# Side-chain swaps in a minibinder against an Hpt domain-containing protein

The surface covered by the binder was a mostly helical patch on an Hpt domain-containing protein from Alphaproteobacteria. Leucine, isoleucine and alanine side chains lay there among polar and charged ones, several of them acidic. The binder, a 64-residue minibinder, met this patch with two helices.

Target sequence: MEVRANMQVSLDSAKYKLVEEHLARLKDEFRKNLDERILKIETCWIAAKDPELAENALAVVIHEVHRLAGTAASFGFHAIGEEAAQLDARLQSALQQSFSWSMFEEFDSKIEYLLDLLEAELP

Starting binder sequence: MEDRREEIYRIVKRLGVEDSDEQTKKILAVGISKILGVPPEDESEFKELVAEVIDEVVEEKKSQ

Here is the predicted structure of the unmutated complex.
Amino acid sequence: MEVRANMQVSLDSAKYKLVEEHLARLKDEFRKNLDERILKIETCWIAAKDPELAENALAVVIHEVHRLAGTAASFGFHAIGEEAAQLDARLQSALQQSFSWSMFEEFDSKIEYLLDLLEAELP
Amino acid sequence: MEDRREEIYRIVKRLGVEDSDEQTKKILAVGISKILGVPPEDESEFKELVAEVIDEVVEEKKSQ
């Protein structure tokens, strides 16, 4: 009885530690690609302000924000996930309504805030 | 400008650029010039440099 109870506590502790180590590894993978994502969002958002380039550049930004919205909270980056999800919903809604340059200015501060959150998680 | 070429090269490599089409070159020229703080009088020369570096990077990938 005592030996079985001690083994059960030890196995539960080992499972908890293994889950924590796995989550930490996933977070490291998220951070590994983070610099590339920040750069991609930043360069394309800047270019999206040019009317000739806006359609293609904005598509990249929207795709990356959508990916962040779908993944960041799962890896424990809750502030990033929350901001990305709100921004994703707003961008998706704006695309269904004839997107205008005045709405573009509304998003500018939100994109910059998201980039600040991402940059804070760089190693 | 030589220093700028190396900076552009590092950025283009880090972005994982695989396509050297004109739209990609224009997007990256605008975005990278702002990130690097390129003054307006140098923008034309800078755009040509970005296009040249993109072509080089894409060609390197095809050779590997």
């Amino acid at each position: 009885m005592e030996v079985r109870a001690n083994m059960q506590v030890s196995l539960d502790s080992a499972k908890y530690k293994l889950v924590e180590e796995h989550l930490a590894r996933l977070k490291d993978e998220f951070r590994k690609n983070l610099d590339e994502r920040i750069l991609k969002i930043e360069t394309c958002w800047i270019a999206a302000k040019d009317p000739e380039l806006a359609e293609n550049a904005l598509a990249v930004v929207i795709h990356e924000v959508h990916r962040l919205a779908g993944t960041a909270a799962s890896f424990g980056f809750h502030a990033i996930g929350e901001e990305a999800a709100q921004l994703d919903a707003r961008l998706q809604s704006a695309l269904q309504q004839s997107f205008s340059w005045s709405m573009f200015e509304e998003f500018d501060s939100k994109i910059e805030y998201l980039l600040d959150l991402l940059e804070a998680e760089l190693p | 400008m030589e220093d700028r070429r190396e900076e552009i090269y590092r950025i283009v490599k880090r972005l994982g650029v695989e396509d050297s089409d004109e739209q990609t070159k224009k997007i990256l020229a605008v975005g990278i010039s702002k990130i690097l703080g390129v003054p307006p009088e140098d923008e034309s020369e800078f755009k040509e440099l970005v296009a040249e570096v993109i072509d080089e990077v894409v060609e390197e990938k095809k050779s590997q």

All structures and effects described here came from computational assessment of the interface, and none was measured in an experiment.

On the binder's first helix, Ile11, Arg14 and Leu15 gathered around target Leu39, with Arg14 also forming a salt bridge to target Asp35. On its second helix, Gln23, Lys26, Ile27 and Val30 covered the region around target Ala47, Leu53 and Asn56, while Lys34 and Ile35 covered target Glu42, Thr43 and Ile46. Each mutant was a single swap in the best design so far.

## Ile11 to Lys

Swapping Ile11 to Lys in the binder's first helix made the modelled interaction much stronger. Both side chains rested against target Leu39, so the contacts did not explain the gain. Lysine can pack with its carbon chain while leaving its charged tip in water, which may have suited a leucine with acidic neighbours. Lys11 was carried forward.

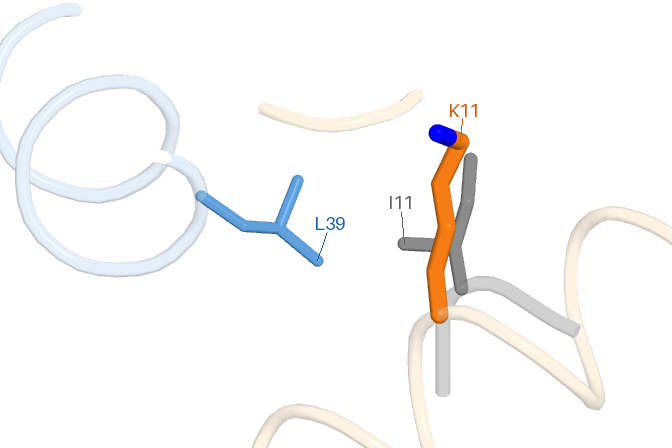
Ile11 to Lys beside target Leu39, with the old side chain in gray, the new one in orange and the target in blue. These views use one predicted model apiece and draw its polar contacts as dashes; the text follows the consensus of the predictions, so the two can differ.

## Gln23 to Ile

The modelled interaction strengthened when Gln23, in the second helix, was changed to Ile. Glutamine had touched target Asn56 and donated a hydrogen bond to the backbone of target Glu52. Isoleucine gave up that bond but lay against both Leu53 and Asn56, and binder Arg14 gained a salt bridge to target Glu36. A hydrogen bond near the surface competes with water, so nonpolar packing may have been worth more here. Ile23 was kept.

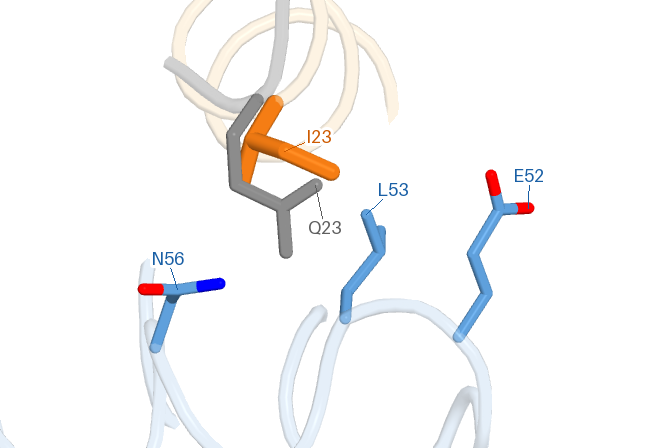
Gln23 to Ile, with target Glu52, Leu53 and Asn56.

## Gly31 to Ala

With Gly31 to Ala, further along the second helix, the modelled interaction became much weaker. Glycine had only grazed target Thr43 and Ile46, whereas alanine pressed against both. Elsewhere, binder Arg14 lost its packing and salt bridge with target Glu36, and binder Ile27 lost target Asn56. Alanine normally suits a helix, but here its methyl group probably wedged the two proteins apart. Gly31 stayed.

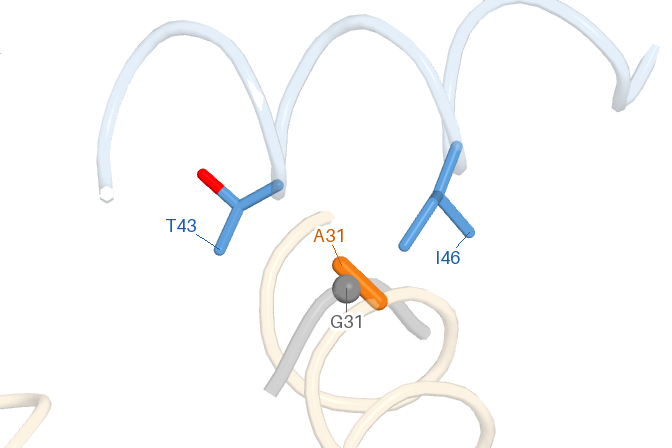
Gly31 to Ala, with target Thr43 and Ile46.

## Lys11 to Asp

Changing Lys11 to Asp weakened the modelled interaction. Aspartate still reached target Leu39, but the salt bridge between binder Arg14 and target Glu36 disappeared. A plausible reading is that a negative charge was unwelcome near the target's Asp35 and Glu36. The design retained Lys11.

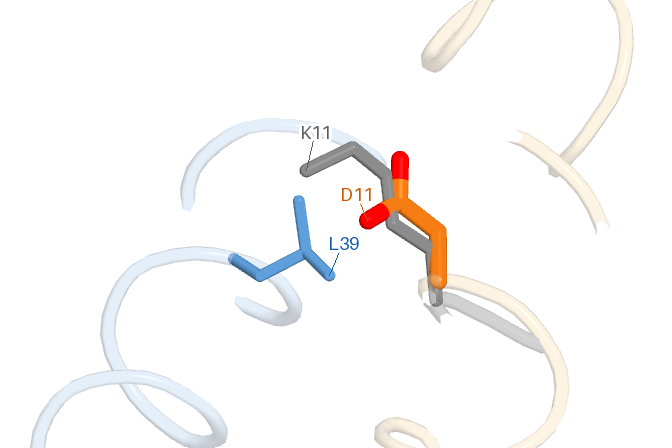
Lys11 to Asp, with target Leu39.

## Arg4 to Tyr

Arg4 to Tyr, early in the first helix, gave a stronger modelled interaction. Neither residue made a lasting contact with the target, leaving the result without a direct explanation. An effect on the binder's own fold was one possibility. Tyr4 joined Lys11 and Ile23 in the best design so far.

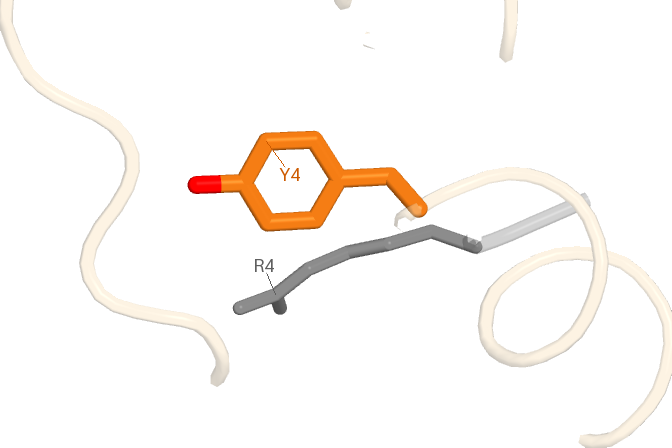
Arg4 to Tyr, with no target residue near enough to be drawn.

## Leu15 to Gln

The modelled interaction weakened sharply on swapping Leu15 to Gln. From the first helix, leucine had leaned on target Leu39 and Lys40. Glutamine held on to Leu39 and formed a hydrogen bond to target Thr43, but it let go of Lys40, and binder Arg14 lost its bridge to target Glu36. The new polar bond apparently could not make up for leucine's nonpolar packing, and the swap was dropped.

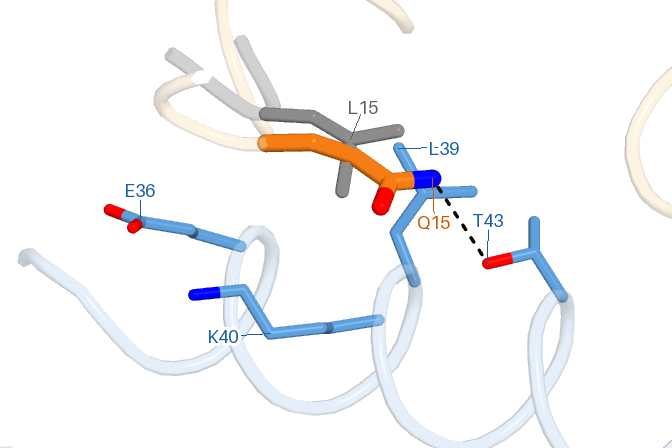
Leu15 to Gln, with target Glu36, Leu39, Lys40 and Thr43.

## Gly31 to Gln

Gly31 to Gln left the modelled interaction far weaker. Glycine had sat just within reach of target Thr43 and Ile46, but this mutant could not be placed reliably on the target, so it offered no contacts to interpret. A site that seemed tight for alanine would presumably have had even less room for glutamine. Glycine was retained.

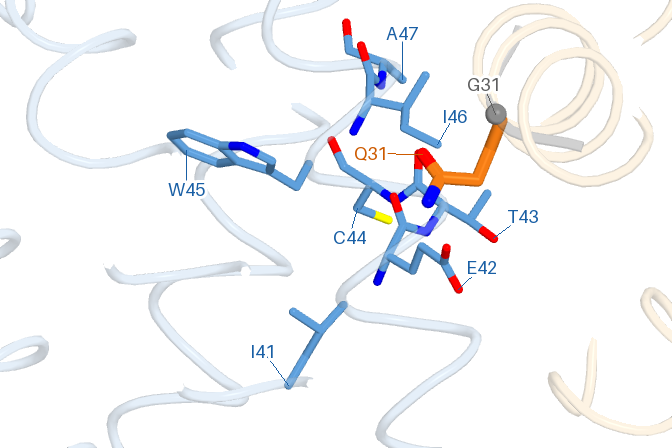
Gly31 to Gln laid onto the earlier design's pose, with target residues Ile41 through Ala47.

## Lys11 to Arg

A much weaker modelled interaction followed from Lys11 to Arg. Where lysine had packed against target Leu39, arginine hardly met it, although binder Arg14 picked up a contact there. Both residues are positive, so charge alone could not account for the preference at position 11. Arginine's broad, flat end may have fitted less well than lysine's slim one. Lys11 remained.

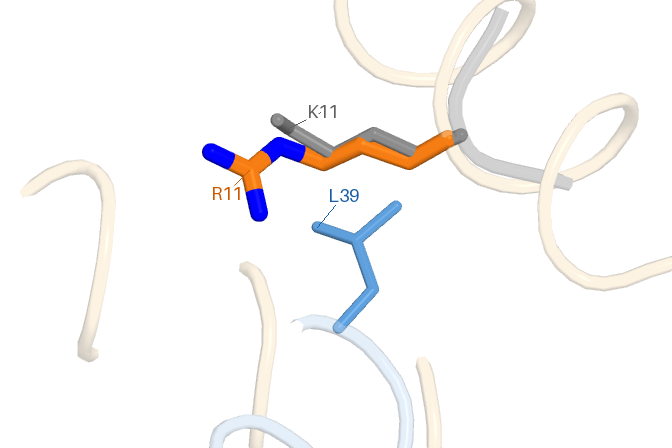
Lys11 to Arg, with target Leu39.

## Asp19 to Thr

Swapping Asp19 to Thr, in a binder loop, left the modelled interaction about the same. Neither side chain engaged the target steadily, which was consistent with a position that could give up its charge at little cost. The swap was not carried forward.

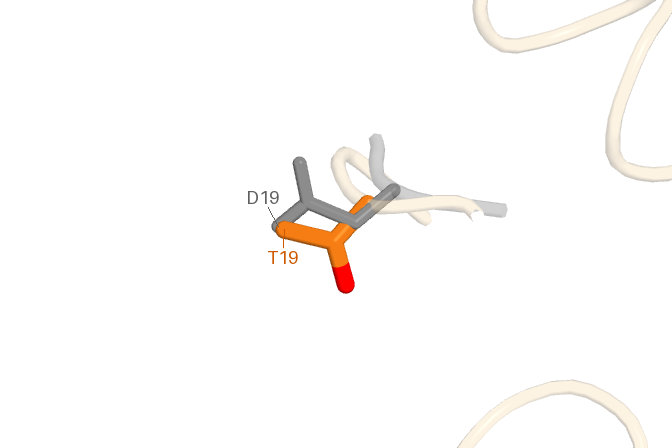
Asp19 to Thr, with no target residue close enough to appear.

## Lys26 to Gln

The modelled interaction held roughly steady with Lys26 to Gln in the second helix. Lysine had formed a salt bridge to target Glu52 and lain along target Leu53, and glutamine preserved only the Leu53 contact. The bridge therefore seemed to contribute little, as is common for charge pairs exposed to water. The best design so far kept Lys26.

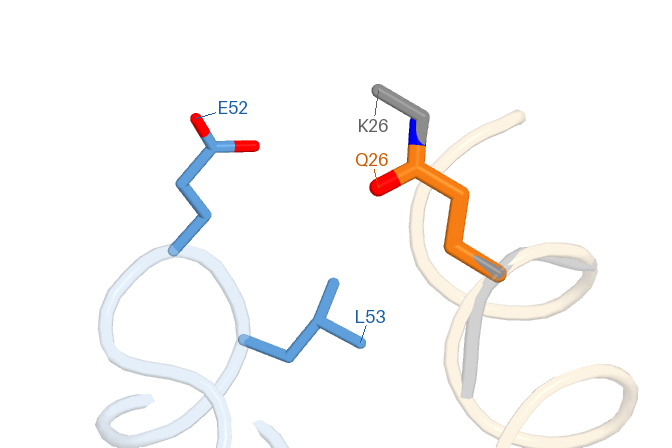
Lys26 to Gln, with target Glu52 and Leu53.

## Ile23 to Tyr

Ile23 to Tyr greatly weakened the modelled interaction. In the best design so far, isoleucine by then touched only target Asn56. Tyrosine touched both Leu53 and Asn56, but binder Arg14 lost its salt bridge to target Glu36. The bulky ring may have shifted the binder, adding a local contact at the expense of the overall fit. Ile23 stayed in place.

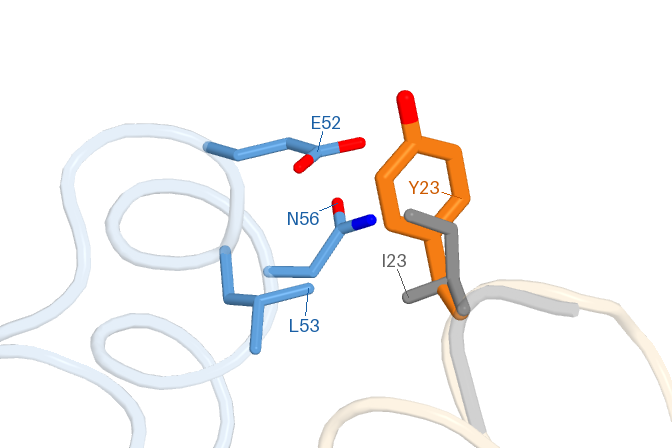
Ile23 to Tyr, with target Glu52, Leu53 and Asn56.

## Lys26 to Ala

When Lys26 was changed to Ala, the modelled interaction got weaker. Alanine still met target Leu53 but could not pair with target Glu52. Binder Arg14 also lost its bridge to target Glu36 and a hydrogen bond to the backbone of target Lys32. Since glutamine had shed the Glu52 bridge without harm, the likelier cause was alanine's short side chain, which offered less support against Leu53. This mutant was set aside.

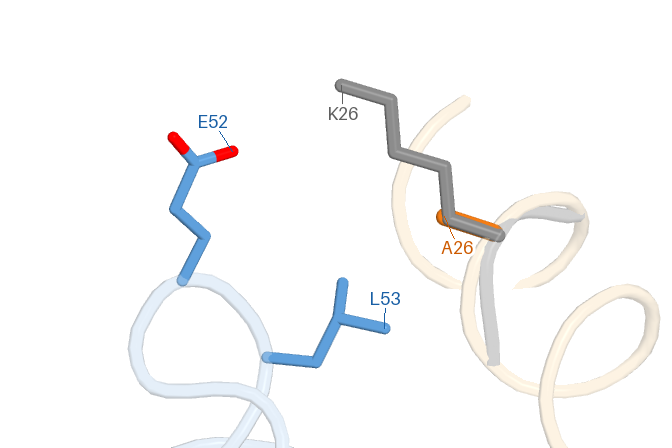
Lys26 to Ala, with target Glu52 and Leu53.

## Leu15 to His

The Leu15 to His mutant showed a far weaker modelled interaction. Histidine maintained leucine's contacts with target Leu39 and Lys40 and added Thr43, while the bridge from binder Arg14 to target Glu36 was lost. As with glutamine, a polar side chain seemed a poor substitute at this site, even though it touched more of the target. Leu15 was kept.

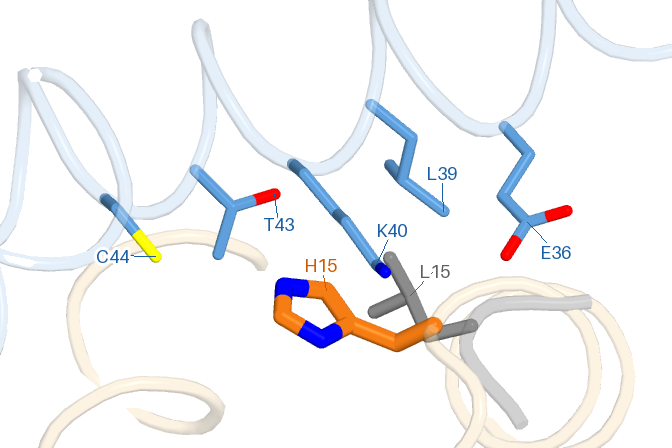
Leu15 to His, with target Glu36, Leu39, Lys40, Thr43 and Cys44.

## Gly31 to Glu

Changing Gly31 to Glu made the modelled interaction much weaker. No dependable binding arrangement emerged to compare with glycine's light touch on target Thr43 and Ile46. Repulsion from target Glu42 was possible, but neutral alanine and glutamine had also fared badly, so lack of space was the simpler inference. Position 31 remained glycine.

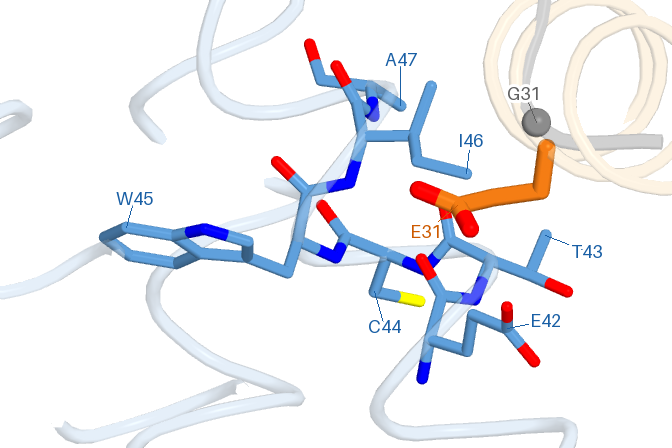
Gly31 to Glu laid onto the earlier design's pose, with target residues Glu42 through Ala47.

## Arg14 to Asn

The modelled interaction lost strength with Arg14 to Asn in the first helix. Arginine had packed against target Asp35 and Glu36, formed salt bridges with both, and hydrogen-bonded to the backbone of target Lys32. Asparagine merely rested against target Glu36 and Leu39. It probably lacked the reach and the positive charge suited to this acidic pair, and Arg14 was retained.

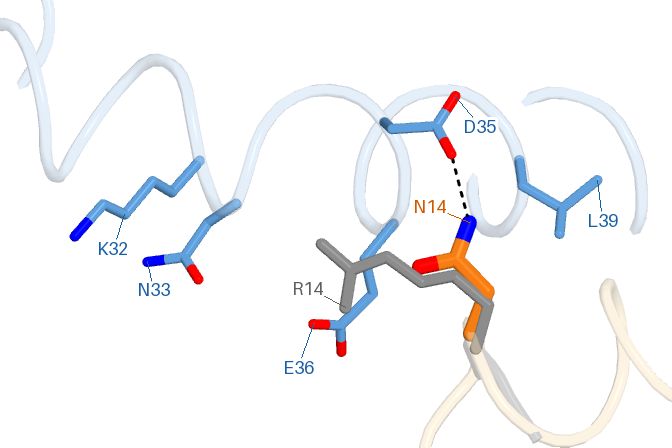
Arg14 to Asn, with target Lys32, Asn33, Asp35, Glu36 and Leu39.

## Leu15 to Trp

After Leu15 to Trp, the modelled interaction was essentially unchanged. Tryptophan kept target Leu39 and Lys40 and added both packing and a hydrogen bond with Thr43. Binder Arg14, Ile27 and Leu28 gained contacts with target Leu39, Cys44 and Thr43, respectively. In exchange, Arg14 lost its hydrogen bond to target Lys32 and its bridge to Glu36, and binder Val30 left target Leu53.

Gains and losses appeared to cancel, with the large ring perhaps supplying nonpolar surface that glutamine and histidine lacked. Leucine stayed.

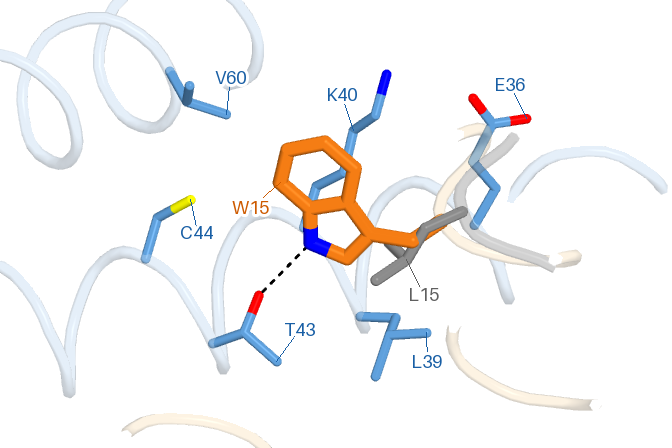
Leu15 to Trp, with target Glu36, Leu39, Lys40, Thr43, Cys44 and Val60.

## Arg4 to Tyr, Ile11 to Lys and Gln23 to Ile together

The best design overall carried these three swaps. Its modelled interaction was much stronger than that of the starting binder, and its interface was predicted with confidence.

Final binder sequence: MEDYREEIYRKVKRLGVEDSDEITKKILAVGISKILGVPPEDESEFKELVAEVIDEVVEEKKSQ

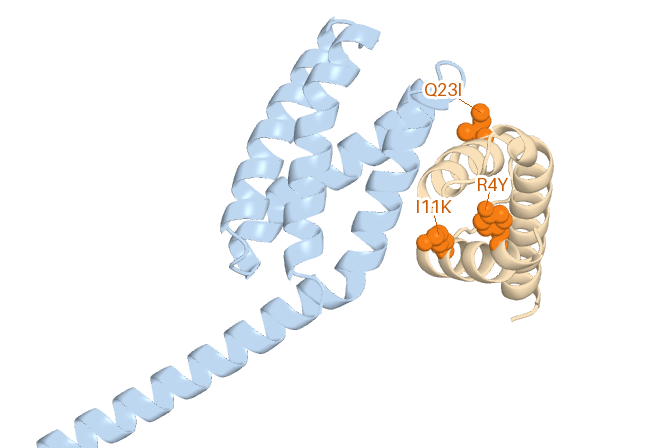
The whole final complex, with the target in pale blue, the binder in pale orange and the side chains that differ from the start as orange spheres.

## What this target wanted from a binder

On the binder's first helix, the predictions favored lysine at 11 against target Leu39, arginine at 14 facing target Asp35 and Glu36, and a largely nonpolar residue at 15, either leucine or tryptophan, over target Leu39 and Lys40. They also preferred tyrosine to arginine at 4, for no reason visible in the contacts.

On the second helix, they favored isoleucine at 23 beside target Asn56, a long side chain at 26 along target Leu53, charged or not, and glycine at 31 opposite target Thr43 and Ile46. Binder Ile27, Val30, Lys34 and Ile35 supplied further packing but were never varied.

The swaps predicted to weaken binding most were every side chain tried at 31, glutamine or histidine at 15, tyrosine at 23 and arginine at 11. Aspartate at 11, asparagine at 14 and alanine at 26 were also disfavored. Across these mutants, a side chain's size and chemistry were better guides to predicted binding than how many target residues it touched.